The target is the bacterial small ribosomal subunit protein bS20.

Target sequence: MDRHAQQFKRERQDKKRRERNIAAMSKLRSAVKNVLASSKQDEAEKLYKDAVSIIDKAAGKGLIKKNTAARRKSRITRHLNSLA

Starting nanobody, numbered sequentially along the chain: QVQLVESGGGSVQAGGSLRLSCAASGNTSSIKTMGWFRQGPGKEREGVASISTSLGHTYYTDSVKGRFTISQDNAKNTIYLQMNSLKPEDTAMYFCAGSTRFVRPLGGGGEYAYWGRGTQVTVSS

A model of the two together, with the target as the first chain:
């Protein structure tokens, strides 16, 4: 594989990774928004479970830092407690 | 007030299983989250698993996923921790904890108001 072919492959892989990261961040923001928009406790708890999973997965990939993950989870936990 | 009493601790060899129980009494209907914590020799207390008492949603620390299962029996006001494939590093005092609020999964224990006295689990190699 010549030097130009390797550089092209890296650039294509970098673009795909960036696109995946953008999509993952959008999914994370939507999951948090859905919890915060919910007003019924049972619905909010289901959305909360999903959001926690998405947040933890993102932190495990390094997409967000552990402190950021903790803050997001704390915010949605406070919302859950406000409905009770 | 709520009182929590753990049982089921003991000694087992690596690869073995134990089932811990935590019985709750008193104003148990106010409890929204219950969990298990552990403290090993010379270590800080850490969260192991938690459960939402309303819908039964469960959360686990990474080191026990696939090996430990938290569950609840609302009729008996009891939660359990089934511990399979035990390792020496699982050796610890295990504590049951309860909160009247939803608690951030596997956060620090400061959000839990009620604590049991603990039950010892010892895993020998």
């Amino acid at each position: 594989m010549d030097r130009h072919a390797q550089q092209f492959k890296r650039e294509r892989q970098d673009k795909k990774r960036r696109e995946r990261n953008i999509a993952a961040m959008s999914k994370l923001r939507s999951a948090v928004k859905n919890v915060l928009a919910s007003s019924k406790q049972d619905e909010a708890e289901k959305l909360y479970k999903d959001a926690v999973s998405i947040i933890d997965k993102a932190a495990g990939k390094g997409l967000i830092k552990k402190n950021t993950a903790a803050r997001r989870k704390s915010r949605i936990t406070r919302h859950l407690n406000s409905l009770a | 007030q709520v009182q929590l009493v753990e049982s089921g601790g003991g000694s087992v060899q690596a690869g073995g299983s134990l089932r811990l129980s935590c019985a709750a009494s008193g104003n148990t209907s106010s409890i929204k989250t219950m969990g298990w914590f552990r403290q090993g020799p010379g270590k800080e207390r850490e969260g192991v698993a938690s459960i939402s008492t309303s819908l039964g949603h469960t959360y686990y620390t990474d080191s026990v996923k696939g090996r430990f299962t938290i569950s609840q029996d609302n009729a008996k006001n009891t939660i359990y921790l089934q511990m399979n494939s035990l390792k020496p590093e699982d050796t610890a005092m295990y504590f049951c904890a309860g909160s009247t609020r939803f608690v951030r999964p596997l956060g620090g224990g400061g959000e839990y108001a009620y604590w049991g006295r603990g039950t010892q689990v010892t895993v020998s190699s």

All structures and changes in binding described here are predictions, not measurements.

For the binder carrying glutamine in place of Arg101 and glycine in place of Arg104, predicted association is strongly disfavored relative to the starting template. In CDR3, Arg101 rests on the target's Asn81, and Arg104 on its Lys73 and Ser74. The variant cannot be placed reliably, so lost packing and a floppier loop are only possible explanations.

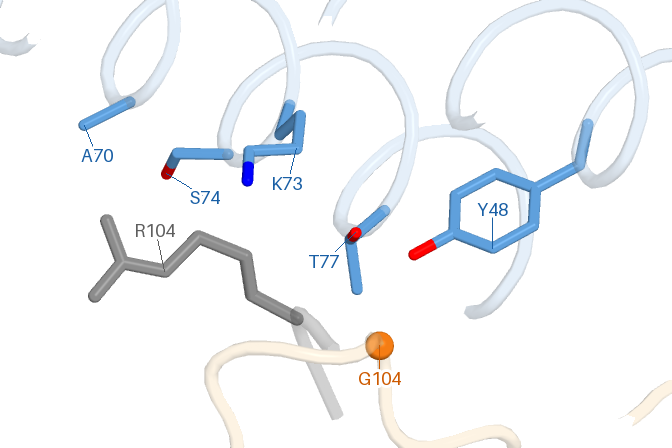
Glycine in place of Arg104 near the target's Lys73 and Ser74, with the old side chain gray, the new residue orange and target residues blue. Dashes in these pictures mark polar contacts in a single prediction; the text goes by what most predictions agree on, which may be fewer bonds.

With glutamine in place of Lys32, methionine in place of Ser54 and arginine in place of Tyr59, predicted affinity is sharply down. In the template, Lys32 grazes the target's Ala84, Ser54 hydrogen-bonds to its Glu45, and Tyr59 lies against its Tyr48, Lys49 and Val52. No dependable pose emerges, but methionine lacks serine's hydroxyl, and arginine may be unwelcome beside a target lysine.

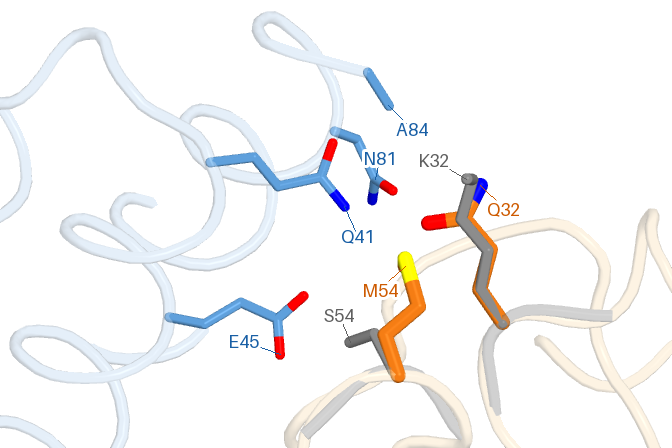
Methionine in place of Ser54 and glutamine in place of Lys32, overlaid on the template pose near the target's Glu45 and Ala84.

It would seem that glutamine in place of Ser54, serine in place of Leu55 and tyrosine in place of Phe102 leave predicted affinity lower. All three original residues meet the target's Glu45, and Phe102 also reaches its Gln41, Leu80 and Asn81. The variant's placement is uncertain, leaving the loss unexplained.

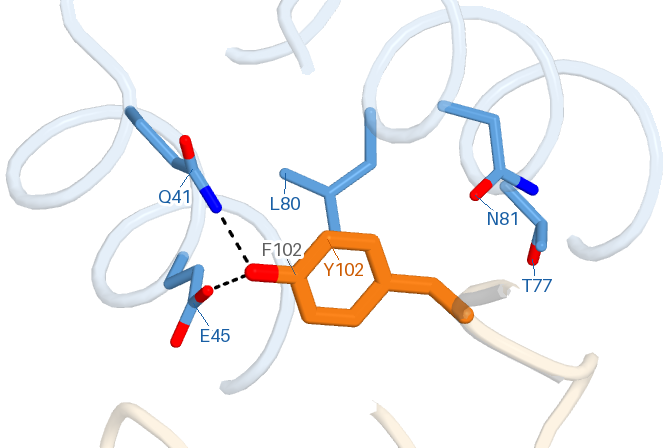
Tyrosine in place of Phe102, with the target's Gln41, Glu45, Leu80 and Asn81.

For the variant with proline in place of Leu55 and lysine in place of Tyr59, modelled association is much less favorable than the template's. These CDR2 positions originally cover the target's Glu45 and its patch around Tyr48, respectively. The new contacts are unresolved; proline could distort the loop, while lysine gives up a broad aromatic face.

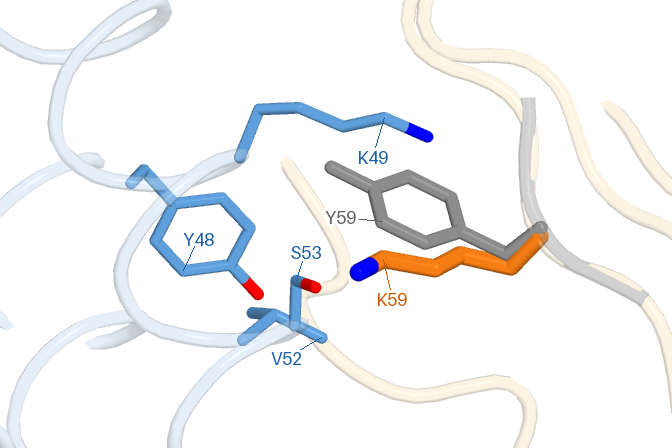
Lysine in place of Tyr59, overlaid on the template pose beside the target's Tyr48, Lys49 and Val52.

Serine in place of Leu55, tyrosine in place of Phe102: computed affinity is far down. The template's packing around the target's Glu45 gives way to no clear arrangement. The same pair fares less badly alongside Gln54, for reasons the contacts do not reveal.

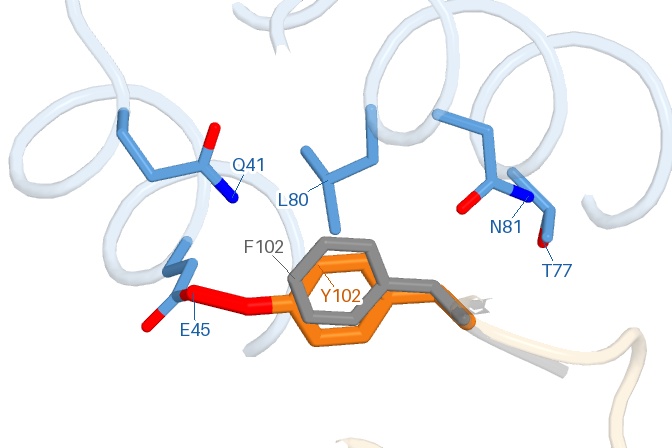
Tyrosine in place of Phe102, near the target's Glu45, Thr77 and Leu80.

Phenylalanine in place of Ser52, valine in place of His57 and tyrosine in place of Phe102 appear to leave predicted affinity higher. The pose shifts. Phe52 and Val57 both settle on the target's Tyr48, giving up serine's hydrogen bond to its Glu45 and histidine's contacts with its Glu45, Lys46 and Lys49. Tyr102 now hydrogen-bonds to that glutamate while staying against the target's Leu80 and Asn81.

Elsewhere, the binder's Ser54 and Thr58 lose hydrogen bonds, while its Leu55 and Tyr59 gain them. Covering the target's aromatic ring with nonpolar side chains plausibly helps, and Tyr102's value may depend on its neighbors, given the earlier losses. All three edits enter the template.

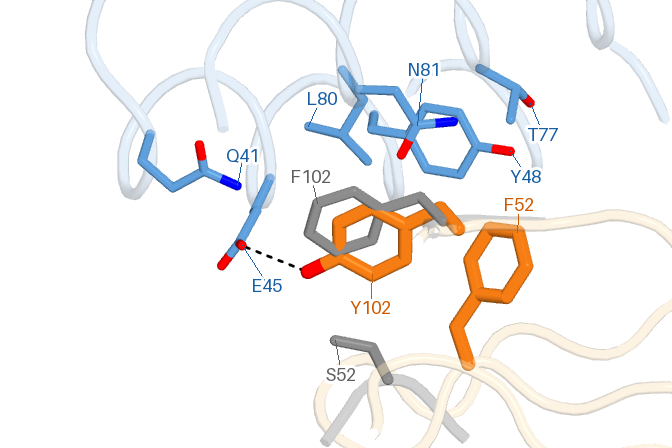
Tyrosine in place of Phe102 and phenylalanine in place of Ser52, with the target's Glu45, Tyr48 and Leu80.

For the binder carrying arginine in place of Lys32 and serine in place of Leu55, predicted association is favored over the new template. Arg32 in CDR1 rests on the target's Ala84, which lysine only brushes. Ser55 gives up leucine's contacts with the target's Lys49 and hydrogen-bonds to its Glu45, a natural partner for a small hydroxyl. As the pose shifts again, Ser54 regains its bond to that glutamate and Phe52 reaches the target's Leu80. Both edits are kept, though their contributions cannot be separated.

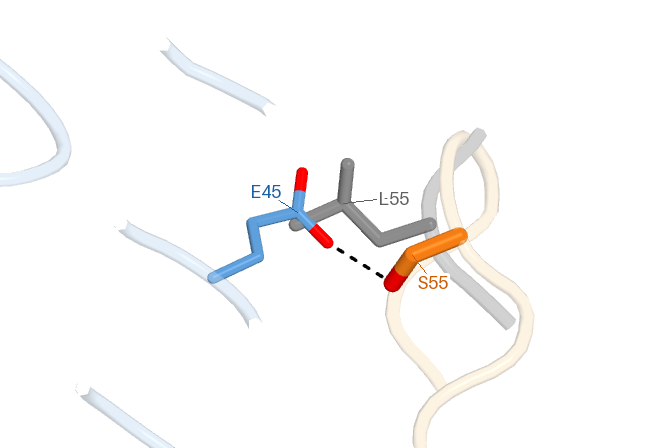
Serine in place of Leu55 beside the target's Glu45, with the old binder overlaid on the new pose.

With leucine in place of Arg101 and aspartate in place of Arg104, predicted affinity is essentially flat. Leu101 preserves contact with the target's Asn81. Asp104 adds a salt bridge to the existing packing on the target's Lys73, but sits near its Asp56, so repulsion may cancel the attraction. Tyr59 also slips off the target's Val52. The template stands.

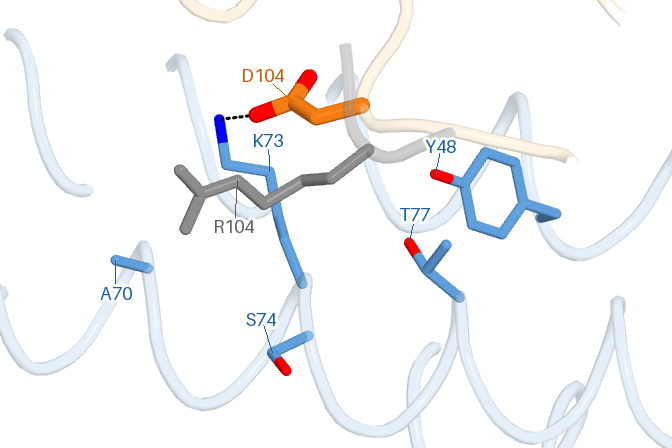
Aspartate in place of Arg104, near the target's Lys73, Ser74 and Thr77.

It would seem that leucine in place of Arg32, tyrosine in place of Ser54 and methionine in place of Tyr102 leave modelled affinity much lower. The edits remove the side chain resting on the target's Ala84 and alter two that hydrogen-bond to its Glu45. With no trustworthy pose, crowding at position 54 and loss of the ring and hydroxyl at 102 remain guesses.

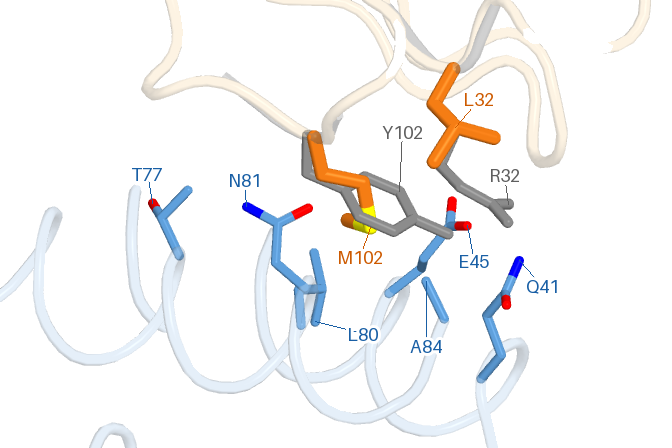
Methionine in place of Tyr102 and leucine in place of Arg32, overlaid on the template pose near the target's Glu45, Asn81 and Ala84.

For the variant with tyrosine in place of Phe52, leucine in place of Ser55 and phenylalanine in place of Arg104, computed association is about on par with the template. In a shifted pose, Phe104 spreads beyond the target's Lys73 to its Ala70, Ser74 and Thr77, and Leu55 gains its Tyr48 and Lys49. However, Tyr52 misses the target's Leu80, and positions 54 and 55 stop hydrogen-bonding to its Glu45. Gains and losses may balance, and the edits are set aside.

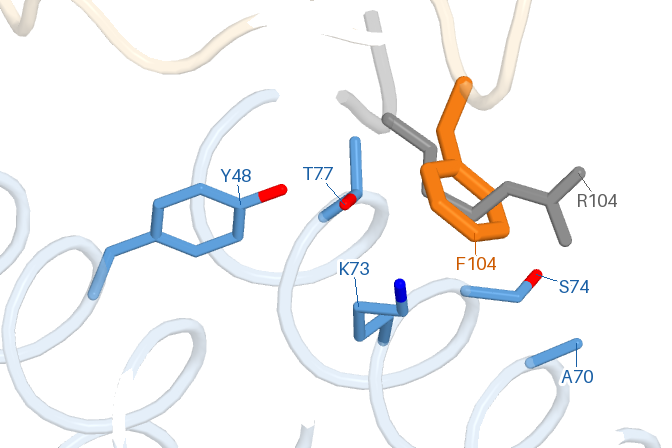
Phenylalanine in place of Arg104, with the target's Ala70, Lys73, Ser74 and Thr77.

Valine in place of Thr33, valine in place of Arg104: predicted affinity is up. Val104 still leans on the target's Lys73, perhaps benefiting from having no positive charge beside it. Position 33 has no persistent target contact before or after, though it could influence loop shape. Ser54 switches its hydrogen bond from the target's Glu45 to its Asp42, and Ser55 gains contacts with both. The pair joins the template.

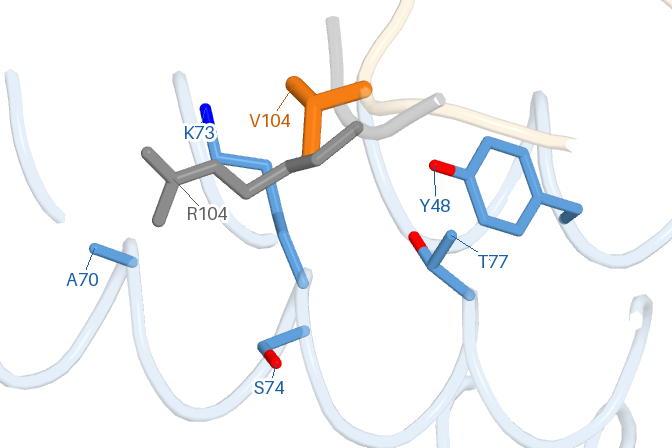
Valine in place of Arg104, near the target's Lys73 and Thr77.

Isoleucine in place of Phe52, asparagine in place of Ser55 and isoleucine in place of Tyr59 seem to leave predicted affinity far lower. Neither isoleucine reaches the target's Tyr48; Ile52 also loses its Leu80, and Ile59 its Lys49. Asn55 keeps a hydrogen bond to the target's Glu45 but loses serine's packing. Branched side chains probably cannot cover the helical surface as the rings do.

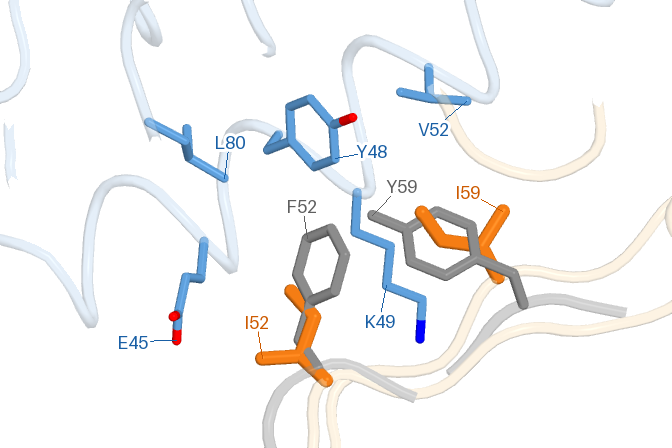
Isoleucine in place of both Tyr59 and Phe52, with the target's Tyr48, Lys49, Val52 and Leu80.

For the binder carrying leucine in place of Gly56 and lysine in place of Tyr59, modelled association is heavily disfavored against the template. Gly56 skims the target's Glu45, whereas Leu56 finds no lasting partner. Lys59 forms a salt bridge with the target's Asp56 but abandons its Tyr48, Lys49 and Val52. The charge pair may be poor compensation for that packing, and replacing glycine could also strain the loop.

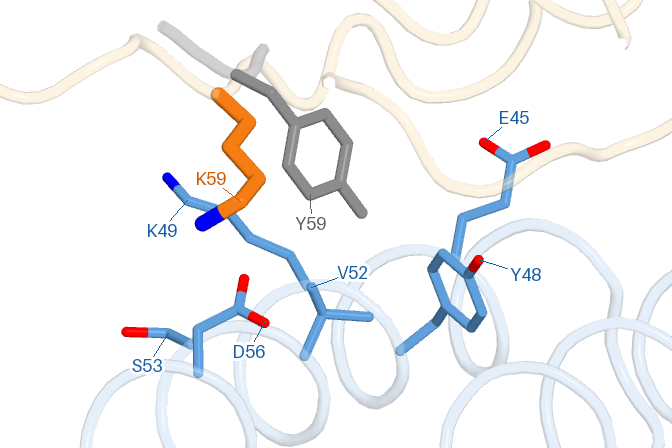
Lysine in place of Tyr59, with the target's Tyr48, Val52 and Asp56.

With proline in place of Ser55, valine in place of Tyr59 and isoleucine in place of Tyr102, computed affinity is steeply down. No reliable pose is found. The new side chains cannot reproduce the hydrogen bonds from Ser55 and Tyr102 to the target's Glu45, and losing both rings likely adds to the cost.

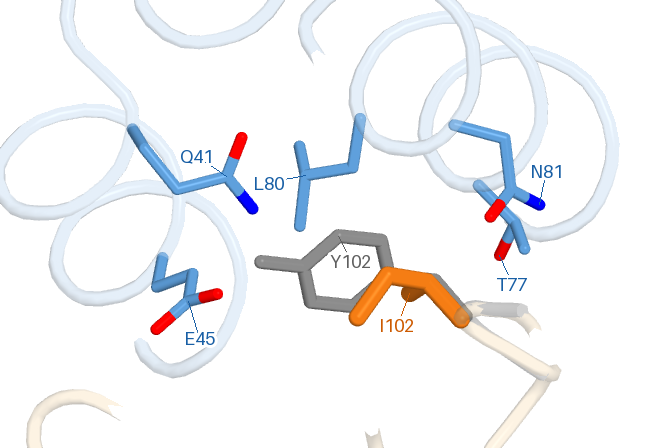
Isoleucine in place of Tyr102, near the target's Gln41, Glu45 and Leu80.

It would seem that tyrosine in place of Val103 and methionine in place of Pro105 leave predicted affinity much lower. Tyr103, like valine, only grazes the target's Tyr48 and Thr77. Met105 loses proline's contact with that target tyrosine, and Phe52 leaves the target's Leu80. Proline's rigidity may help hold CDR3 in shape.

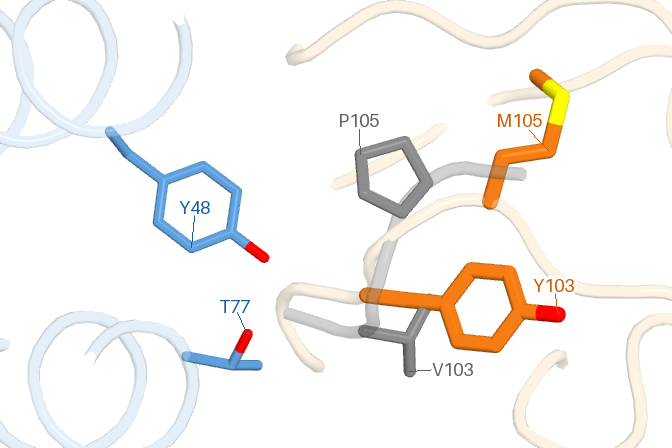
Tyrosine in place of Val103 and methionine in place of Pro105, with the target's Tyr48 and Thr77.

For the variant with histidine in place of Val104 and lysine in place of Pro105, predicted association is far less favorable than the template's. His104 keeps the target's Lys73 and hydrogen-bonds to its Thr77. Lys105 trades the target's Tyr48 for its Val52 and a salt bridge with its Asp56. Meanwhile, Tyr59 loses the target's Tyr48 and Phe52 its Leu80, which may outweigh the new polar contacts.

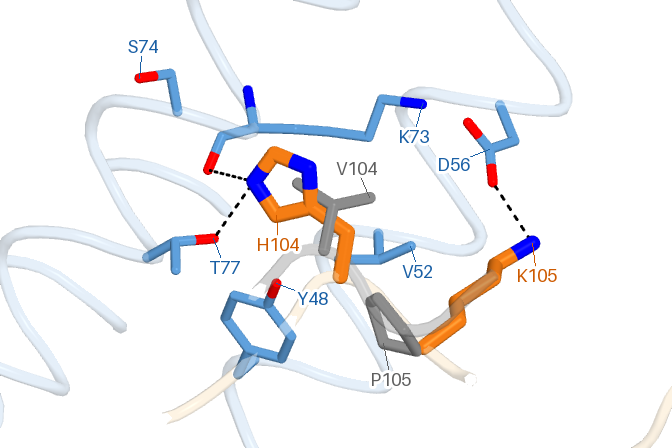
Histidine in place of Val104 and lysine in place of Pro105, with the target's Tyr48, Asp56, Lys73 and Thr77.

The best design is the template carrying Arg32, Val33, Phe52, Ser55, Val57, Tyr102 and Val104. It has a confidently modelled interface and is predicted to bind far better than the starting nanobody.

Final sequence: QVQLVESGGGSVQAGGSLRLSCAASGNTSSIRVMGWFRQGPGKEREGVASIFTSSGVTYYTDSVKGRFTISQDNAKNTIYLQMNSLKPEDTAMYFCAGSTRYVVPLGGGGEYAYWGRGTQVTVSS

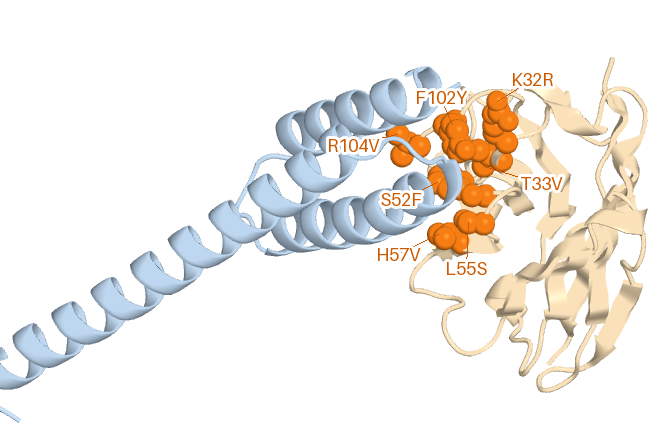
The final complex, with the target pale blue, the binder pale orange and side chains that differ from the start as orange spheres.

The predictions favor aromatic packing on the target's helices, supported by hydrogen bonds. The binder's Phe52 spans the target's Tyr48 and Leu80, Tyr59 covers its Tyr48, Lys49 and Val52, and Tyr102 lies on its Leu80 and Asn81 while bonding to its Gln41 and Glu45. Small hydroxyl side chains at binder positions 54 and 55 suit the target's Asp42 and Glu45. The favored combination also has arginine at 32, valines at 33, 57 and 104, and proline at 105, though position 104 accepts varied chemistry.

Because edits come in groups, these preferences are inferences. Every variant replacing the binder's Tyr59 or Pro105, or removing the ring at 102, is predicted to bind much worse. The predictions also argue against sacrificing packing on the target's Tyr48 for a salt bridge to its Asp56.